The target was a cyanobacterial iron-sulfur cluster assembly accessory protein: MITLTESAIQELKRLRSKYEKEGSQPILRLGVKPSGCSGLSYTMNFEPQANPDDHTFDFGEIRVAVDPLSMTFIQGLTVDFSEDLLGGGFRFKNPNAVASCGCGTSFATAETAAAVGH

The starting binder was an antibody Fv: VH: EVQLVQSGAEVKKPGASVKVSCKASGYTFTNYIIHWVRQAPGQGLEWIGYIWPGDGKTTYRRKFQGRVTMTADTSTSTVYMELSSLRSEDTAVYYCARLGRSPFALEYWGQGTLVTVSS VL: DVQVTQSPSSLSASVGDRVTITCRSSQSTDDEDVLVTLSWYLHKPGKAPQLLIYEISKRASGVPDRFSGSGSGTDFTLTISSLQPEDFATYYCQQQSAYTSTFGQGTKVEIK

In silico complex, binder last:
Amino acid sequence: MITLTESAIQELKRLRSKYEKEGSQPILRLGVKPSGCSGLSYTMNFEPQANPDDHTFDFGEIRVAVDPLSMTFIQGLTVDFSEDLLGGGFRFKNPNAVASCGCGTSFATAETAAAVGH
Amino acid sequence: EVQLVQSGAEVKKPGASVKVSCKASGYTFTNYIIHWVRQAPGQGLEWIGYIWPGDGKTTYRRKFQGRVTMTADTSTSTVYMELSSLRSEDTAVYYCARLGRSPFALEYWGQGTLVTVSS
Amino acid sequence: DVQVTQSPSSLSASVGDRVTITCRSSQSTDDEDVLVTLSWYLHKPGKAPQLLIYEISKRASGVPDRFSGSGSGTDFTLTISSLQPEDFATYYCQQQSAYTSTFGQGTKVEIK
């Protein structure tokens, strides 16, 4: 099960508007990729549609797709968005994390991943 | 302590089906994908597909679509791979394998199950 | 469809030799965000395959440091710096994406 907080949903709606194309409402692909910090980095990309093999989650205004491989590593993940003194950022609370890089929160931002992915 | 223990060798005739089991232990069964891979005599390794045991979602290599069915029984921590309409070229050792900590590497392997298809 | 080609298909070598095996993958048709990585396996008849290298260059637990992996993009290399008697086997690379897994055709390393 994947959880998005209300603040995460609102930020994702803002990011989605930058990548909406005529004809379809994109789905958010949430996943992981190998990282040089000896772990995994979270990925978020807007895509035209899910693959039939994906796990899909509906949060009303945001739909999420997760491939089965990534699901192994992010099952039970909560995605939050929080503003702090240094500005805003997504936060990932992952019960499957057993070790992390010293940064603890390194991953591609949703905006960076979406710009590259499509 | 992760172990994958497969069912024993099978001899089948062309046109029949075979169902190979893979019993998992030493980990939370529903949290890891199980792959199936085979090797025919004199051939390389060939990926068949994988199953997510948590909800039974499957992905099959196109070549096997329509002939392979993978299922999971969470009460026994066992994955099954059934291959139907067997042909002589389906003679192979069939392996189940689980990912390690990397999402992309098959670290744990079953011992293999020889399936022989002969008239 | 992802295609993975190993080179060479077989080789003969002596104990102590440096051995290099290459693996080349085709590009995915949807490549901007495709999760792609590469692993190397050793396989001997009658035994299950053994993971050697994952995530291109990381050695699996218990794998001797004479095995190393490298590469990027579409070209990858497994190197055995000093071949030992137990290293005569068939080696496979495997490309894994979210929805497909493809093994190379294998490289048989034989004693000269």
């Amino acid at each position: 099960m994947i959880t998005l907080t209300e603040s995460a949903i609102q930020e994702l709606k803002r990011l989605r508007s930058k990548y909406e194309k005529e004809g379809s409402q994109p789905i958010l692909r949430l996943g992981v990729k190998p990282s040089g910090c000896s772990g995994l980095s979270y990925t978020m990309n807007f895509e035209p549609q899910a693959n039939p093999d994906d796990h899909t989650f509906d949060f009303g205004e945001i739909r999420v797709a997760v491939d089965p491989l990534s699901m192994t590593f992010i099952q039970g993940l909560t995605v939050d968005f929080s503003e702090d003194l240094l500005g805003g950022g997504f936060r990932f609370k992952n019960p499957n994390a057993v070790a992390s890089c010293g940064c603890g929160t390194s991953f591609a931002t949703a905006e960076t991943a979406a710009a590259v992915g499509h | 302590e992760v172990q994958l223990v497969q069912s024993g060798a099978e001899v089948k005739k062309p046109g029949a089906s075979v169902k190979v089991s893979c019993k998992a232990s030493g980990y939370t069964f529903t949290n890891y994908i199980i792959h199936w891979v085979r090797q025919a005599p004199g051939q390389g390794l060939e990926w068949i597909g994988y199953i997510w045991p948590g909800d039974g979602k499957t992905t099959y290599r196109r070549k096997f679509q329509g002939r392979v069915t993978m299922t999971a029984d969470t009460s026994t921590s066992t994955v099954y791979m059934e291959l139907s309409s067997l042909r002589s070229e389906d003679t192979a050792v069939y392996y189940c394998a689980r990912l390690g900590r990397s999402p992309f590497a098959l670290e744990y392997w079953g011992q293999g199950t020889l399936v022989t298809v002969s008239s | 469809d992802v295609q993975v080609t190993q080179s060479p298909s077989s080789l003969s070598a002596s104990v102590g030799d440096r051995v290099t095996i290459t693996c080349r993958s085709s590009q995915s048709t949807d490549d901007e965000d495709v999760l792609v990585t590469l692993s190397w396996y050793l396989h001997k008849p009658g035994k299950a395959p053994q993971l050697l290298i994952y995530e291109i260059s990381k050695r699996a637990s218990g794998v001797p440091d004479r095995f190393s992996g490298s590469g990027s993009g579409t070209d990858f290399t497994l190197t055995i710096s000093s071949l030992q008697p137990e290293d005569f086997a068939t080696y496979y690379c495997q490309q894994q994406s979210a929805y497909t897994s493809t093994f190379g055709q294998g490289t048989k390393v034989e004693i000269k």

The site centered on a largely hydrophobic helical stretch of the target: Pro68, Leu69, Met71, Thr72 and Phe73. Beside it lay a polar, mostly acidic patch comprising Arg29, Asn51, Asp53, Asp54, His55 and Asp67, while Lys33, Pro34 and Leu40 formed another edge. Residues are numbered sequentially along each chain, not by an antibody scheme. All structures and outcomes described here were predicted by a model and remain unverified by experiment.

Round 1 introduced VL L35D/Q96M. Leu35 had rested against target Lys33, and Gln96 against target Leu69. What happened to predicted binding was that it fell sharply, and the starting design remained the incumbent, the best so far. No reliable pose emerged. A carboxylate may have been a poor substitute for leucine's nonpolar surface, but the methionine could also have been responsible.

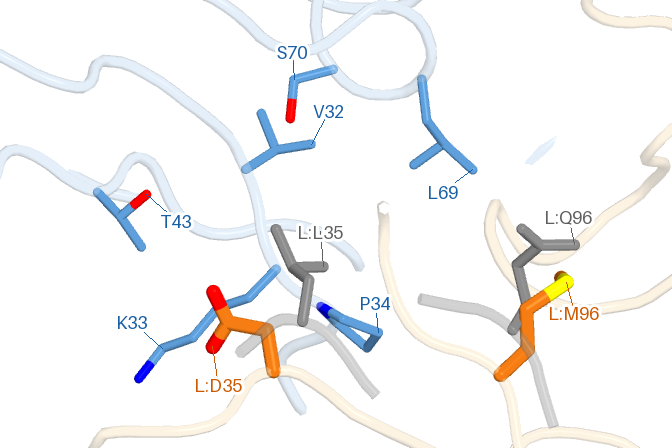
VL L35D/Q96M near target Lys33, Pro34 and Leu69, with old side chains gray, new ones orange and target residues blue. In every panel, a dashed line is a polar contact in that particular model; the description keeps to bonds found in a majority of the models.

Round 2 combined VH D55N/T59K with VL A98K. Asp55 had hydrogen-bonded to target His55 and Thr59 to target Asp53, while Ala98 lay against target Asp67. In a word, the prediction was worse, and by a wide margin. The variant could not be placed confidently. Lysines look attractive beside aspartates, but their bulk or the disturbed hydrogen bonds may have outweighed that attraction.

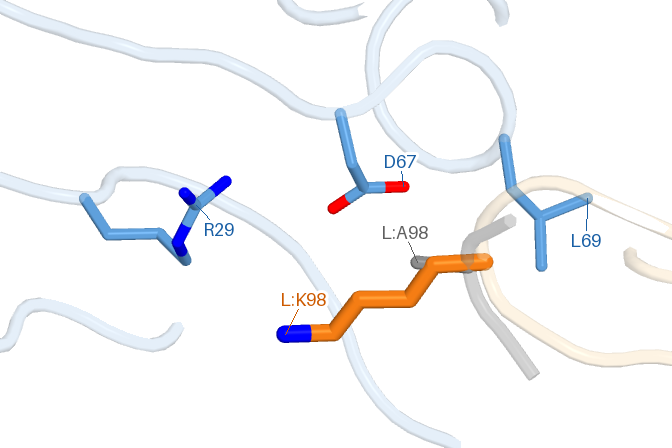
VL A98K with target Arg29, Asp67 and Leu69.

Round 3 tried VL E32I/D33W/E55Y. Glu32 had no lasting partner, Asp33 grazed target Asn45, and Glu55 leaned on target Pro34. What the variant did to modelled binding, relative to the incumbent, was reduce it. Its geometry was uncertain, though removing acidic groups near target Lys33 plausibly cost some electrostatic attraction.

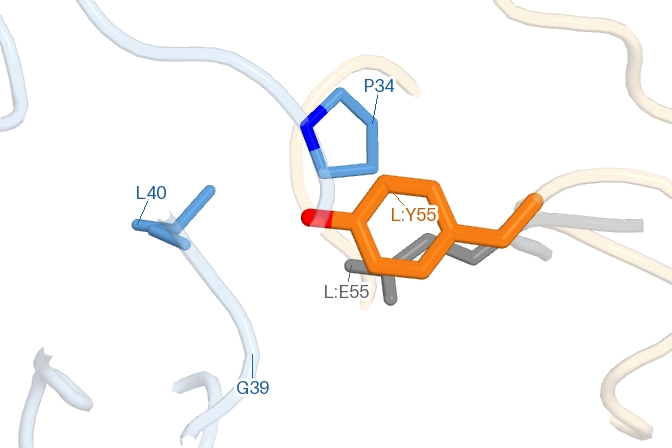
VL E55Y with target Pro34, Gly39 and Leu40.

Round 4 paired VH T59H/R101I with VL E55D. Thr59 had bonded to target Asp53, Arg101 had brushed target Val98, and Glu55 had contacted target Pro34. Swapped into the incumbent, these mutations impaired predicted binding. Without a trustworthy pose, the contacts offered no explanation.

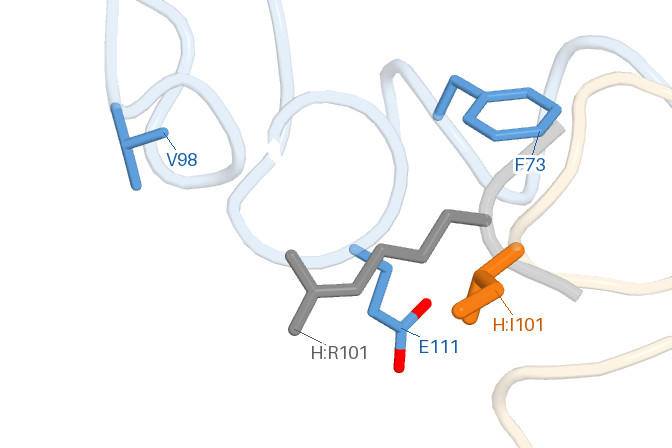
VH R101I with target Phe73, Val98 and Glu111.

Round 5 made VL E32S/S97T/Y99T. Glu32 lacked a steady contact and Ser97 only skimmed target Leu69. Tyr99 had hydrogen-bonded to target Arg29 and Asp54 while lying against Asn51, Asp53, Asp67 and Pro68. Of the incumbent and the variant, the better predicted binder was the incumbent, by far. The new interface was unresolved, but the likeliest cause was threonine's inability to match tyrosine's reach.

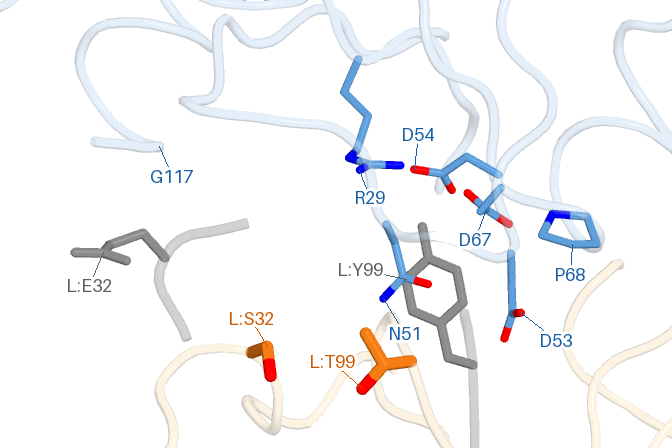
VL E32S/Y99T overlaid on the incumbent's pose, with target Arg29, Asp54, Asp67 and Gly117.

Round 6 joined VH R101F to VL Y99E, replacing the arginine near target Val98 and the tyrosine in the polar patch. Computed binding went down steeply, and no dependable pose remained. Glutamate would have removed the ring and set a negative charge among target aspartates, a probable penalty, although the phenylalanine's share was unknown.

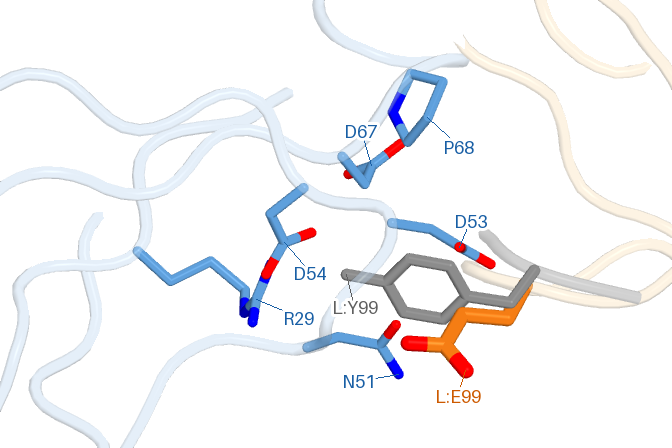
VL Y99E overlaid on the incumbent's pose, with target Arg29, Asp53, Asp54 and Asp67.

Round 7 tested VH I33N alone. Ile33 had sat against target Pro68 and Leu69. Summed up in a word, the prediction was neutral, and the incumbent stayed. Asn33 formed a hydrogen bond to the backbone of target Pro68. Either that bond offset the lost packing, or the packing had contributed little.

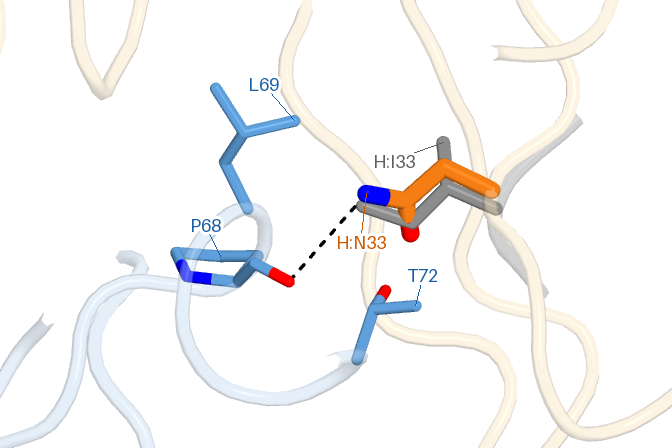
VH I33N with target Pro68, Leu69 and Thr72.

Round 8 combined VH Y32N/Y50R with VL T37L. Tyr32 had contacted target Thr72, Tyr50 had covered target Pro68 and Leu69, and Thr37 had just reached target Pro34. What this variant did to predicted binding was improve it, and it became the incumbent.

The pose shifted. Asn32 had no steady partner, Arg50 retained target Pro68, and Leu37 met target Leu69. Elsewhere, VH Arg101 gained a hydrogen bond to target Asn96 and VH Phe104 reached target Thr72. VH Thr59 traded its bond to target Asp53 for simple packing, and VH Pro103 left target Leu40 and Phe73. The leucine pairing and a positive charge near the acidic patch may both have helped, but neither was isolated.

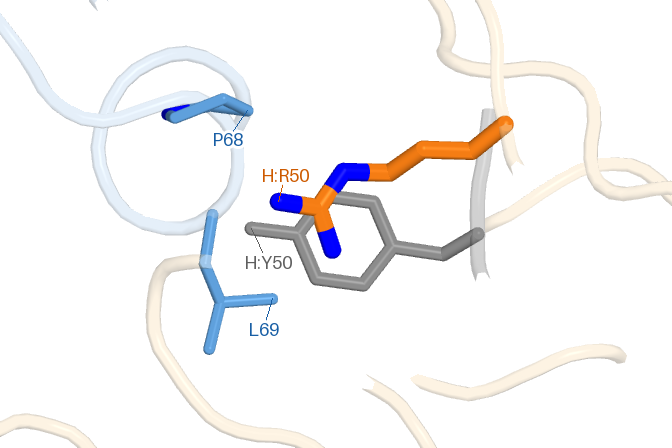
VH Y50R with target Pro68 and Leu69.

Round 9 introduced VH D55E and VL S97I. Asp55 had bonded to and rested against target His55, while Ser97 lay at the fringe of target Leu69. Placed in the incumbent, the pair severely impaired modelled binding. No convincing pose was found. Glutamate's extra methylene may have misplaced the carboxylate, or isoleucine may have crowded its loop.

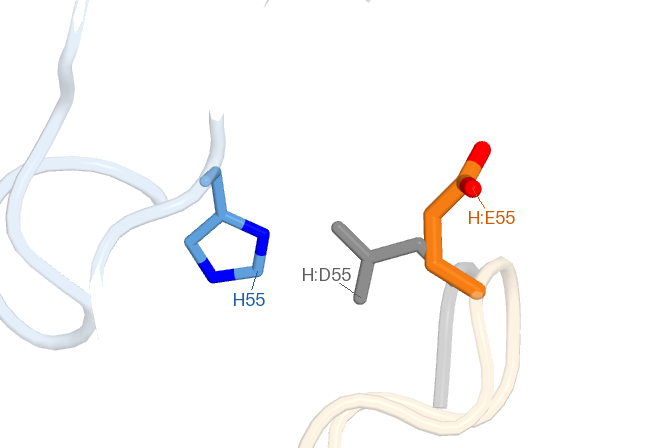
VH D55E overlaid on the incumbent's pose, with target His55.

Round 10 tried VL L37I/S97V. Both old residues had touched target Leu69, Leu37 firmly and Ser97 faintly. Of the two designs, the incumbent was predicted to bind far better. The variant's placement was uncertain. Both replacements branch at the beta carbon, and bulk so near the backbone may have fitted poorly despite being hydrophobic.

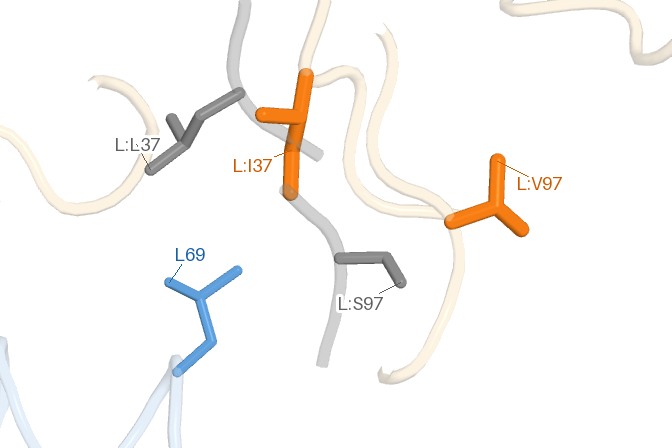
VL L37I/S97V with target Leu69.

Round 11 made VL Y99T by itself. The tyrosine had still bridged target Arg29 and Asp54 and lain across their neighbors. Predicted binding dropped a long way, and the model settled on no clear pose. Here the loss belonged to a single mutation, suggesting that a hydroxyl was insufficient without the ring that positioned it and supplied the packing.

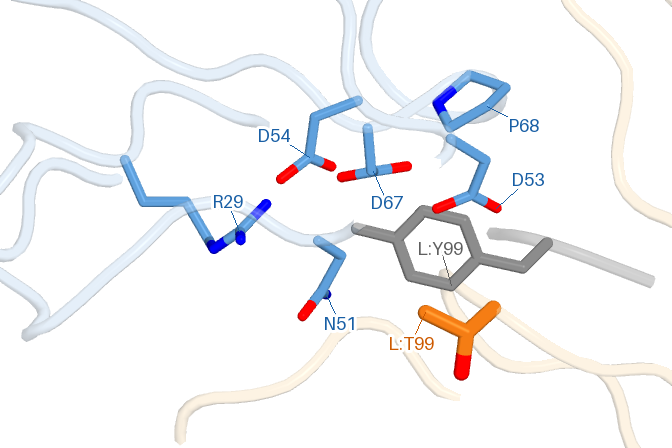
VL Y99T with target Arg29, Asn51, Asp53, Asp54, Asp67 and Pro68.

Round 12 tested VH R50I/K57L. Arg50 had contacted target Pro68, while Lys57 lay along target Asp54 and His55 and bonded to the Asp54 backbone. The word for this prediction was worse. Ile50 scarcely reached Pro68, and Leu57 kept only His55. Shorter, nonpolar side chains probably sacrificed reach, hydrogen bonding and attraction to the acidic patch.

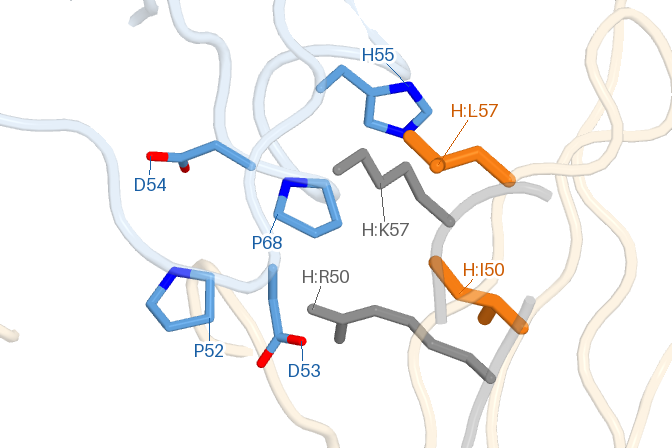
VH R50I/K57L with target Asp53, Asp54, His55 and Pro68.

Round 13 combined VH W52T/R101H with VL Y99G. Trp52 had spanned target His55, Met71, Thr72 and Gln75. Arg101 had touched target Thr72 and bonded to Gln75 and Asn96, and Tyr99 had occupied the polar patch. Relative to the incumbent, the variant greatly reduced computed binding. It gave no reliable structure, but stripping out large aromatic side chains likely removed much of the contact surface.

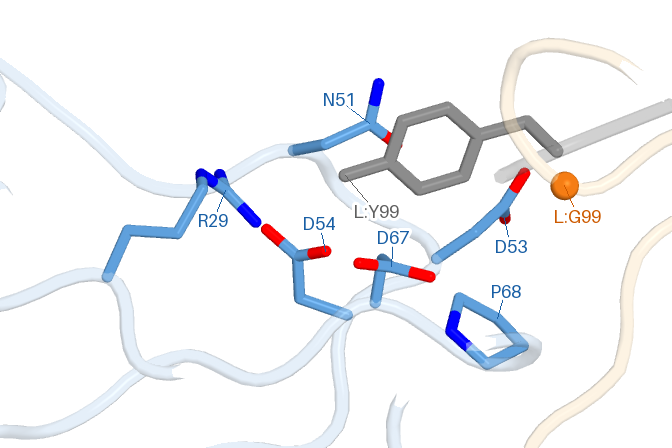
VL Y99G overlaid on the incumbent's pose, with target Arg29, Asp54, Asp67 and Pro68.

Round 14 made VH F104P in CDR-H3, where Phe104 had contacted target Leu69, Thr72 and Phe73. Swapped into the incumbent, proline boosted predicted binding and was kept. Pro104 touched only Phe73, but VH Arg101 gained a hydrogen bond to the target Thr72 backbone, and VL Asp33 formed a salt bridge with target Lys33. The smaller, more rigid residue may have let its neighbors seat better.

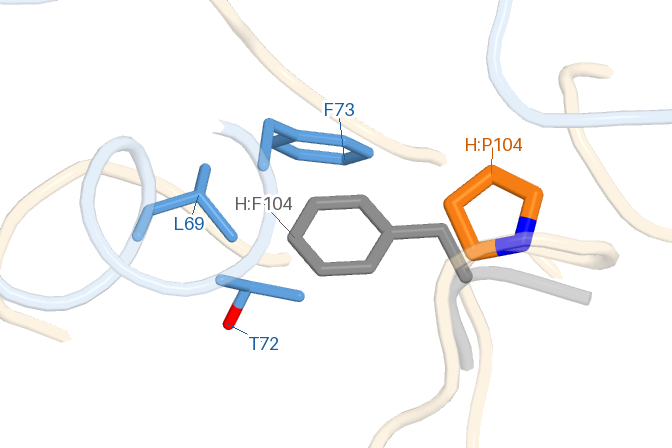
VH F104P with target Leu69, Thr72 and Phe73.

Round 15 paired VH T59N with VL D33Q/L37Y. Thr59 had rested on target Asp53, Asp33 had paired with target Lys33, and Leu37 had met target Leu69. Neither design was clearly the better predicted binder, so the incumbent stayed. Asn59 bonded to the target Asp53 backbone and touched Pro68, and Tyr37 covered target Leu69 and Phe73. However, Gln33 lost the salt bridge and VH Arg50 left Pro68, so gains and losses apparently cancelled.

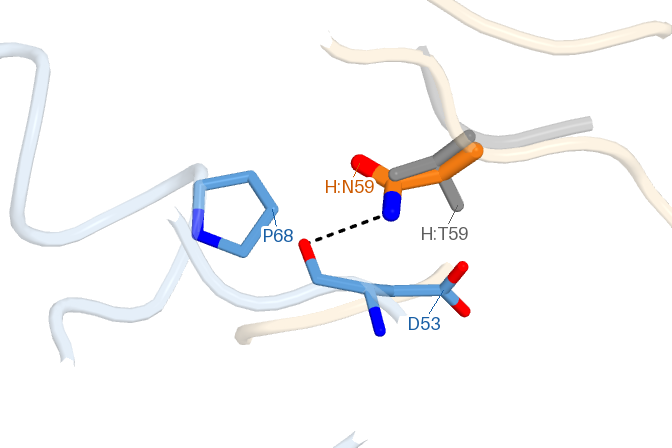
VH T59N with target Asp53 and Pro68.

Round 16 introduced VH I33G/S102N. Ile33 had leaned on target Pro68, and Ser102 had grazed target Thr109, Ala110 and Glu111. Predicted binding went up, and both mutations were retained. Neither new residue held a steady contact, but VL Ala98 gained a backbone-to-backbone hydrogen bond with target Leu69. The benefit was probably indirect and could not be assigned to either mutation.

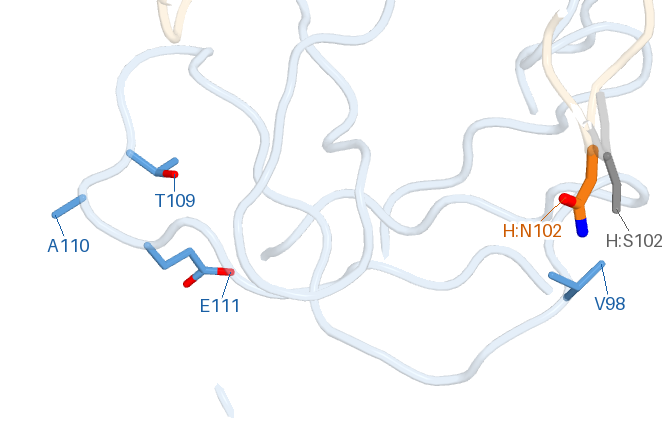
VH S102N with target Val98, Thr109, Ala110 and Glu111.

The best design carried VH Y32N/I33G/Y50R/S102N/F104P and VL T37L, and was predicted to bind far better than the start: VH: EVQLVQSGAEVKKPGASVKVSCKASGYTFTNNGIHWVRQAPGQGLEWIGRIWPGDGKTTYRRKFQGRVTMTADTSTSTVYMELSSLRSEDTAVYYCARLGRNPPALEYWGQGTLVTVSS VL: DVQVTQSPSSLSASVGDRVTITCRSSQSTDDEDVLVLLSWYLHKPGKAPQLLIYEISKRASGVPDRFSGSGSGTDFTLTISSLQPEDFATYYCQQQSAYTSTFGQGTKVEIK

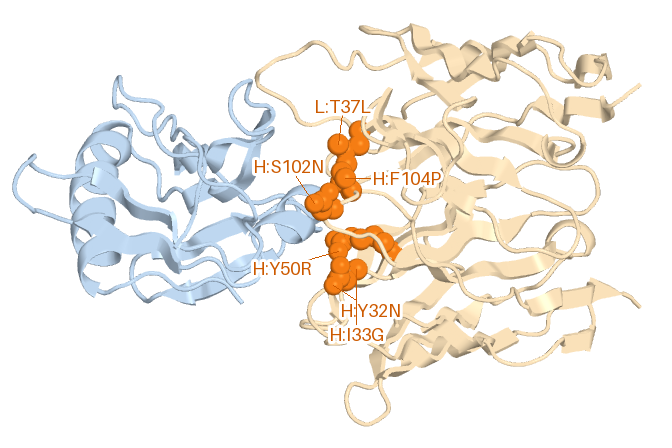
The whole final complex, with the target pale blue, the binder pale orange and side chains differing from the start as orange spheres.

Taken together, the predictions favored aromatic anchors surrounded by polar partners. The clearest case was VL Tyr99, whose ring lay on the acidic patch and which kept its hydrogen bond to target Asp54. VH Trp52 covered target His55, Met71, Thr72 and Gln75, although it was never mutated alone. Around them, the best design had long, basic side chains at VH 50 and 57, aspartate at VH 55 facing target His55, arginine at VH 101 reaching target Thr72 and Asn96, and aspartate at VL 33 opposite target Lys33.

Over the target's hydrophobic helix, the predictions favored leucines at VL 35 and 37, proline at VH 104, and small residues at VH 33 and VL 97 and 98, with only the proline tested singly. They disfavored shrinking or acidifying VL Tyr99 and, less certainly because the mutations came in groups, placing a charge at VL 35 or 98, adding beta branching at VL 97, or exchanging the basic VH residues for nonpolar ones.